A tryptophan, set on a strand between a lysine and an isoleucine, was the only aromatic residue at this site on the ribonuclease P protein component from Alphaproteobacteria. Around it lay basic, polar and aliphatic side chains.

The target sequence: MCSTLGDKNQSISSLKNRADFLRLNKSGKKWIAKNLIIQADEGTGEGRLRYGITVTKKTYKSAVKRNRIKRRLRALANDILKNKAIKNKDYVLIGRPSTLDAPYQTLEKDLIWCLKRMECHA

The starting nanobody, numbered sequentially along its chain: QVQLVESGGGSVQAGGSLRLSCAASGYEYGFLAMGWFRQAPGKEREGVAALDYFDGTPYYADSVKGRFTVSLDNAKNTVYLQMNSLKPEDTALYYCAASRSMITNGLDPSSYDYWGQGTQVTVSA

Backbone model:
């Protein structure tokens, strides 16, 4: 039986160290939705939710397009991760080419879908 | 644990067609690429075709372009290799491979984390 999605409004901070991003990339724990990917790891140990955002040149060579995706994913993190994600985890949201123009409500559904599947395997 | 199971191999005359399937099970996170490799006796394993699931990019070895098509059925977690206009030099043990990381060269075996046992394809003159 899958657990309920997330706890209530919680403290959230950014992943800043390249080492943290590399660790999450190597963990192999990814949930792949149509318009985004999320990585997660148990690795904080500090009781806080941390997240990062990755949009690479593989997604788009245009910095303008990559920055638009980053803005959309930051909004998504503040709207969804802060309120619904499991505490004490590190997350990385990864943009896909379709993240640029997918309806925002679709991105919300994708992230919630990923978080629910993540909890089914926790 | 991840398991990749190939099927669809067999014997066929030159000019014929076969469709290989690779079913993935036991994974909880999904894959970002899947590919087909082959190894003939006395030769090194070589990349045949792959699909980068992150951005949809297909990869094909020059020797199979226009004859082979890789495709993905997301609902069944299955990758296919449609092989048309088969030649005796296509005879090999064919392997399915999968990666949970982004790839840069879909035909490079070092890009892949998981491997199947292989299915034999034999093309007679």
């Amino acid at each position: 039986m899958c657990s309920t999605l997330g706890d209530k409004n919680q403290s959230i901070s950014s992943l800043k160290n390249r080492a943290d991003f590399l660790r999450l990339n190597k963990s192999g724990k990814k949930w792949i939705a149509k318009n985004l990917i999320i990585q997660a790891d148990e690795g904080t140990g500090e009781g806080r939710l941390r997240y990062g955002i990755t949009v690479t040149k593989k997604t788009y060579k245009s910095a303008v397009k990559r920055n638009r995706i980053k803005r959309r994913l930051r909004a998504l993190a503040n709207d969804i991760l802060k309120n619904k994600a499991i505490k004490n985890k590190d997350y990385v949201l990864i943009g896909r080419p379709s993240t640029l123009d997918a309806p925002y409500q679709t991105l919300e559904k994708d992230l919630i879908w990923c978080l629910k599947r993540m909890e089914c395997h926790a | 644990q991840v398991q990749l199971v190939e099927s669809g191999g067999g014997s066929v005359q030159a000019g014929g067609s076969l469709r290989l399937s690779c079913a993935a099970s036991g994974y909880e996170y999904g894959f970002l690429a899947m590919g087909w490799f082959r190894q003939a006796p006395g030769k090194e394993r070589e990349g045949v075709a792959a699909l980068d699931y992150f951005d949809g990019t297909p990869y094909y070895a020059d020797s199979v372009k226009g004859r082979f098509t890789v495709s993905l059925d997301n609902a069944k977690n299955t990758v296919y290799l449609q092989m048309n206009s088969l030649k005796p030099e296509d005879t090999a043990l064919y392997y399915c491979a999968a990666s949970r990381s982004m790839i840069t060269n879909g035909l490079d075996p070092s890009s892949y984390d998981y491997w199947g046992q292989g299915t034999q394809v034999t093309v007679s003159a």

Every structure here was predicted, and every binding outcome was computed from those structures rather than measured. Each variant was built on and compared with the template, the best design up to that point.

The first variant, R100S in CDR3, probably sank below the template in affinity. Neither it nor the starting design settled into a reliable pose, so contacts could not explain the drop.

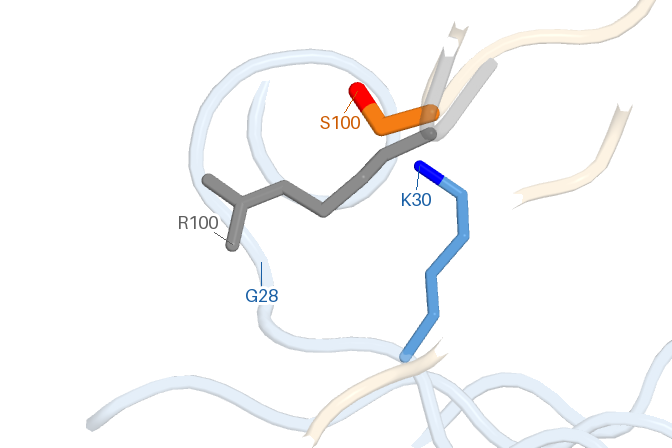
R100S near target G28 and K30, with the old side chain gray, the new one orange and target residues blue. In every panel, a dashed line is a polar contact in that particular model; only those that persist from model to model count as bonds in the text.

With G30Q, F54V and M102I together, predicted binding came out far stronger, and a defined pose appeared. In CDR1, Q30 lay against target W31 and I32 and hydrogen-bonded to the backbones of K30 and I32. In CDR2, V54 rested on target I37 and made a backbone hydrogen bond to R96. In CDR3, I102 met target T56 and I94, with its backbone bonded to N25. Aliphatic side chains plausibly suited these nonpolar surfaces, but no single mutation could be credited. All three entered the template.

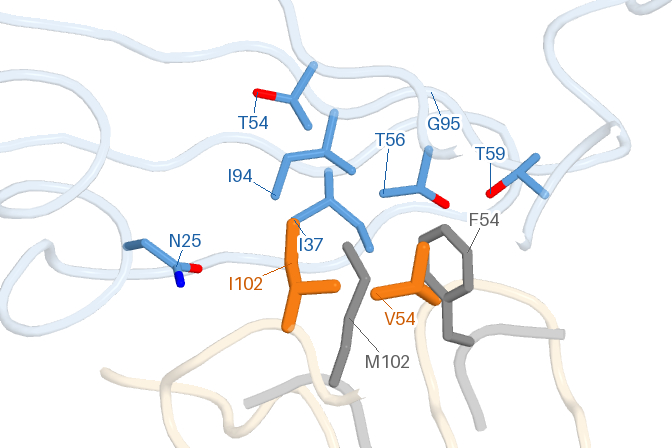
F54V and M102I among target N25, I37, T56 and I94.

Once G56D was made in CDR2, binding was likely to be better. The glycine had made no lasting contact, whereas the aspartate formed a salt bridge with target R96. Pairing with that positive charge was the probable benefit, and D56 was carried forward.

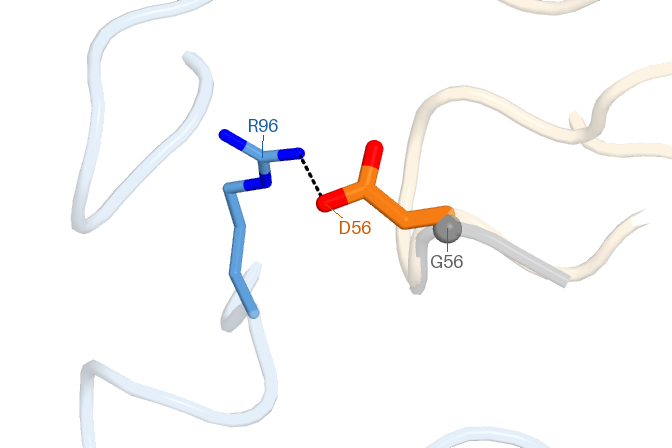
G56D beside target R96.

D52N, in CDR2, was predicted to reduce affinity sharply. D52 had formed a salt bridge with target K58, but asparagine, similar in shape and uncharged, found no stable partner. Binder D55 also lost its bridge to K58, and the backbone bonds from Q30 to target K30 and from V54 to target R96 disappeared. The charge seemed to steady the wider interface, so D52 stayed.

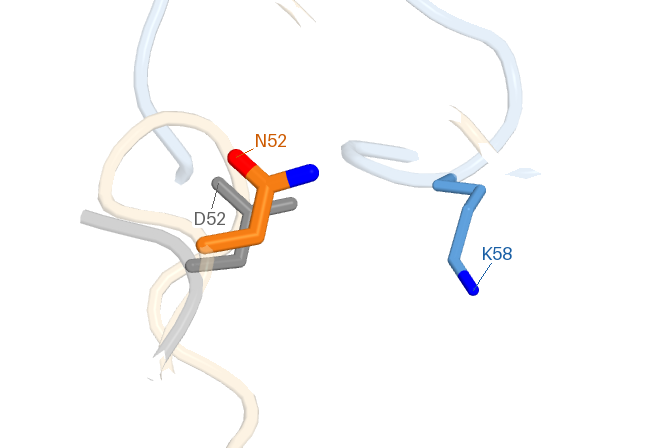
D52N beside target K58.

The variant combining Y29N, D55G and R100T probably fell far below the template in affinity. In CDR1, Y29 had covered target K29 and W31 and hydrogen-bonded to K29, while asparagine only grazed K30. Glycine at 55 gave up the salt bridge to target K58 and most contact with P97. T100 kept a backbone bond to target K30 but lost the arginine's bond to K26. New contacts elsewhere apparently did not compensate, and the blame could not be divided from this variant alone.

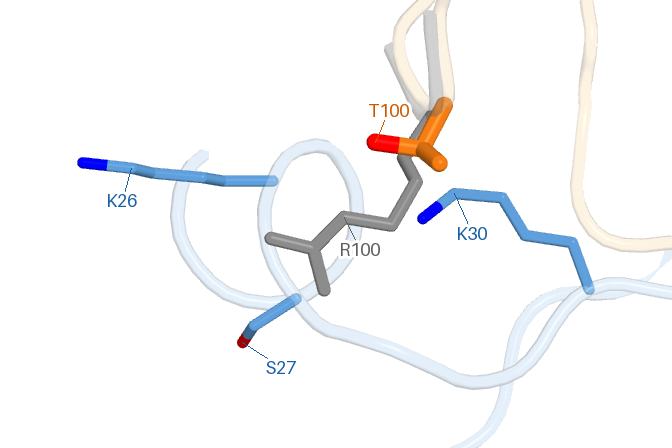
R100T near target K26, S27 and K30.

With Y53R in CDR2, modelled binding came out stronger. Arginine, like tyrosine, lay against target I32 and made a backbone hydrogen bond to R96, while binder R100 lost its bond to target K26. These contacts did not explain the gain. R53 joined the template.

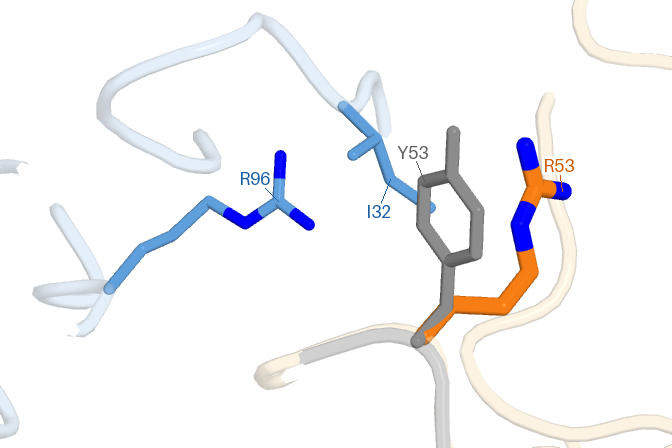
Y53R with target I32 and R96.

When D55G was made alone, binding was likely to be much poorer. The aspartate had bridged to target K58 and leaned on P97, and glycine only brushed them. The hydrogen bonds from binder T57 to K58 and from V54 to R96 also went. Losing the charge, perhaps along with added loop flexibility, appeared to unsettle CDR2, and could have accounted for much of the earlier triple variant's decline.

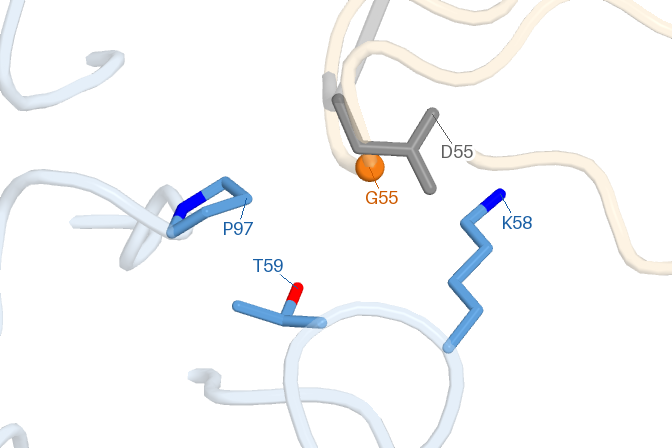
D55G near target K58, T59 and P97.

The combination of E28W, D52W and R100Q was computed to be strongly affinity-reducing. Position 28 in CDR1 hardly reached target W31 with either side chain. W52 lay against target K58 but could not form a salt bridge, and Q100 kept the backbone bond to K30 while losing contact with S27 and G28. Given D52N, the missing aspartate was the leading suspect, though it was not isolated here.

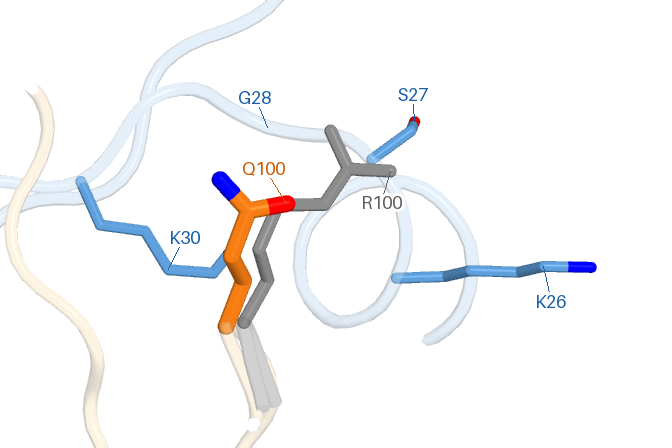
R100Q near target K26, S27, G28 and K30.

The V54F variant, which restored the original phenylalanine, probably dropped far below the template in affinity. The ring kept valine's contacts with target I37 and R96 and also reached K58 and T59. However, binder D55 and T57 lost their polar links to K58. The extra bulk seemingly crowded the lysine away from these partners, which suggested that F54V had contributed to the early gain.

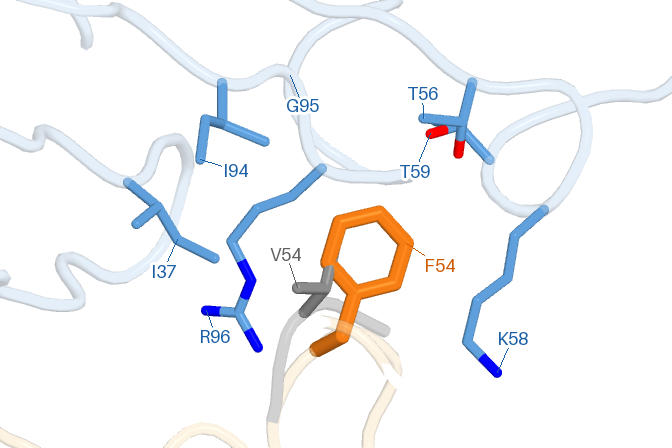
V54F among target I37, K58, T59 and R96.

With R100T alone, predicted binding came out about equal to the template's. Threonine gave up contact with target S27 and G28, added a hydrogen bond to the K26 backbone, and kept its own backbone bond to K30. That main-chain bond needed no arginine, which may explain the tolerance, although serine had fared worse in the poorly defined starting complex. R100 was retained.

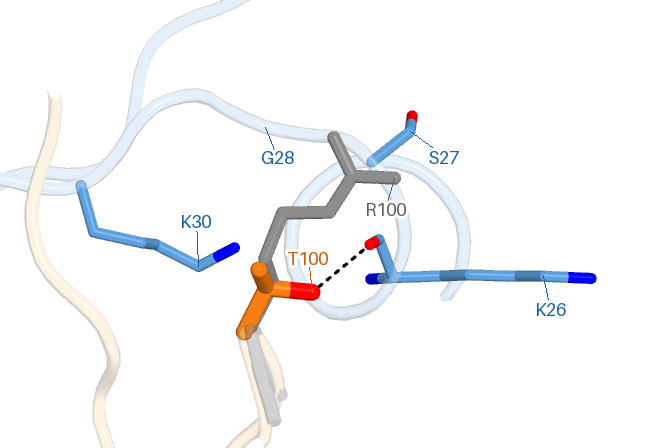
R100T with target K26, S27, G28 and K30.

If S101R was made in CDR3, binding was likely to be comparable. Arginine still touched target N25 but lost serine's hydrogen bond to its backbone, while binder R100 gained one to target S27. The serine's bond seemed dispensable or offset, and the template stood.

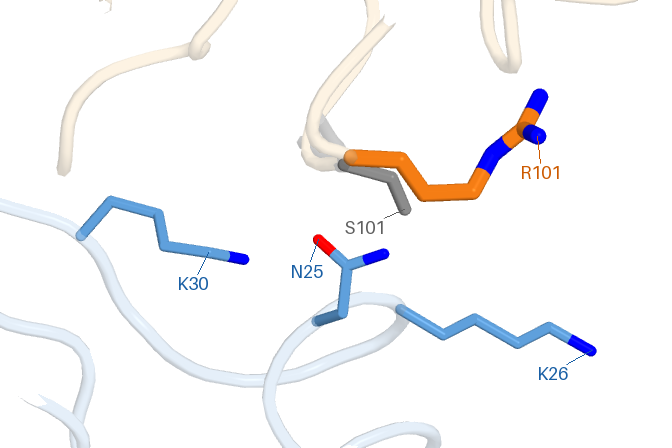
S101R near target N25, K26 and K30.

Together, Y29Q, M34L and D55G were predicted to reduce affinity. Y29 had spanned target K29, W31 and M118, whereas glutamine reached only K29. Binder position 34 in CDR1 made no persistent contact either way, and G55 again lacked the bridge to target K58. Because D55G was damaging by itself, this variant could not show that the tyrosine was needed.

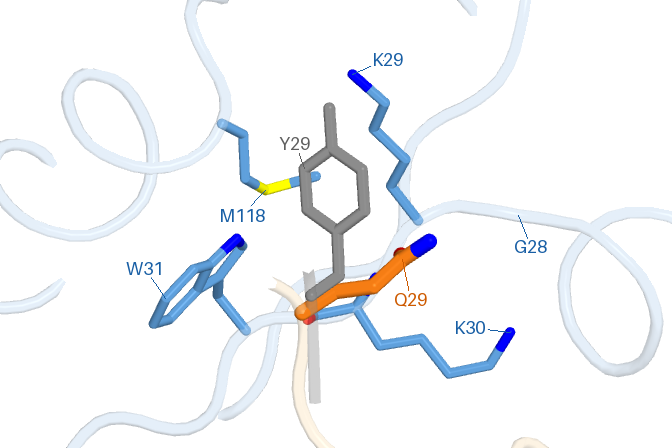
Y29Q near target K29, W31 and M118.

The Y59K variant's affinity probably stayed level with the template's. This CDR2 tyrosine had only skimmed target K58, and lysine made no consistent contact, so there was presumably little to lose. The mutation was not kept.

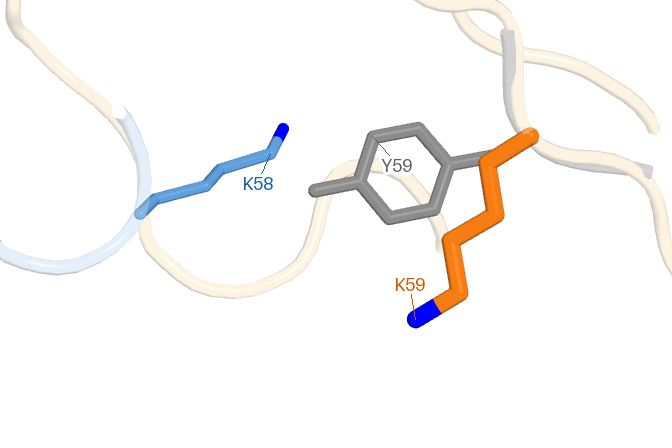
Y59K near target K58.

With F31V in CDR1, computed binding came out about the same, and the template was unchanged. Both side chains made only glancing contact with target I32, so the ring probably added little.

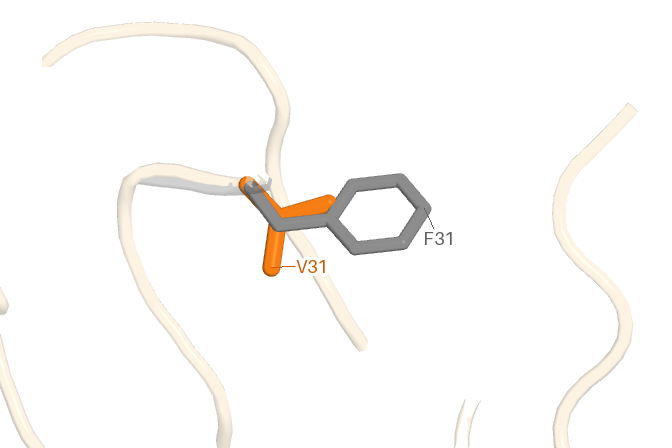
F31V, with no target residue close enough to draw.

With T104D in CDR3, binding was likely to be comparable, and the mutation was not adopted. Threonine had no regular partner, and aspartate merely brushed target K58 without forming a salt bridge. An added negative charge apparently needed the right placement to help.

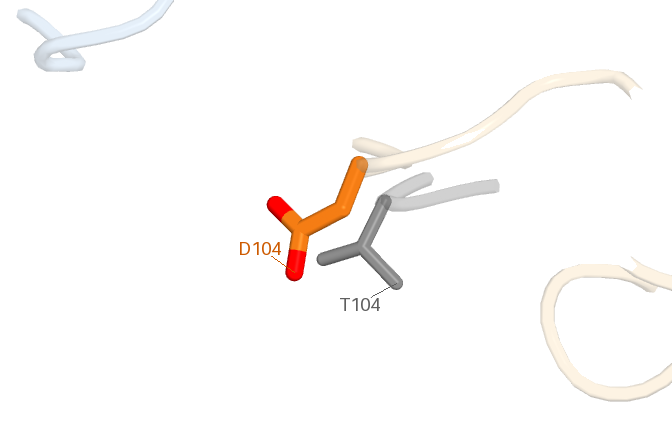
T104D, with no target residue near enough to show.

The best design overall carried G30Q, Y53R, F54V, G56D and M102I. It had a confidently modelled interface and was predicted to bind far better than the start.

Its sequence: QVQLVESGGGSVQAGGSLRLSCAASGYEYQFLAMGWFRQAPGKEREGVAALDRVDDTPYYADSVKGRFTVSLDNAKNTVYLQMNSLKPEDTALYYCAASRSIITNGLDPSSYDYWGQGTQVTVSA

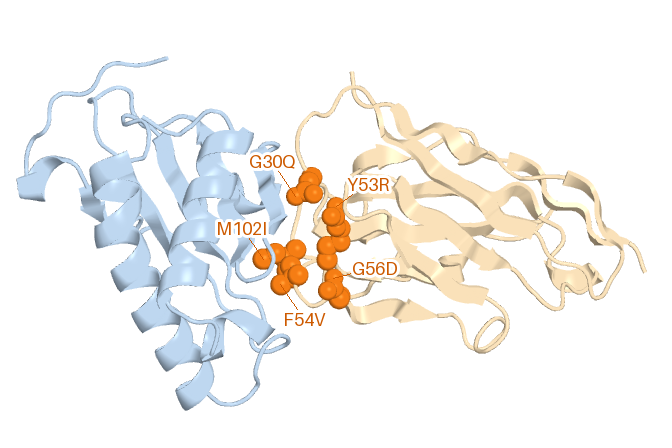
The final complex, with the target pale blue, the binder pale orange and side chains that differ from the start as orange spheres.

The predictions favored, above all, an acidic CDR2, with aspartates at 52 and 55 pairing with target K58 and another at 56 pairing with R96. Between them, they preferred a compact valine at 54 against target I37, and arginine over tyrosine at 53 for unclear reasons. Binder Y27, Y29, Q30 and L32 covered the target from G28 to I32, and I102 supplied an aliphatic contact with T56 and I94, although none of these was tested alone. Binder positions 31, 59, 100, 101 and 104 each tolerated a substitution in the established pose. The changes to avoid, by these models, were removing the charge at 52 or 55 and placing a bulky ring at 54.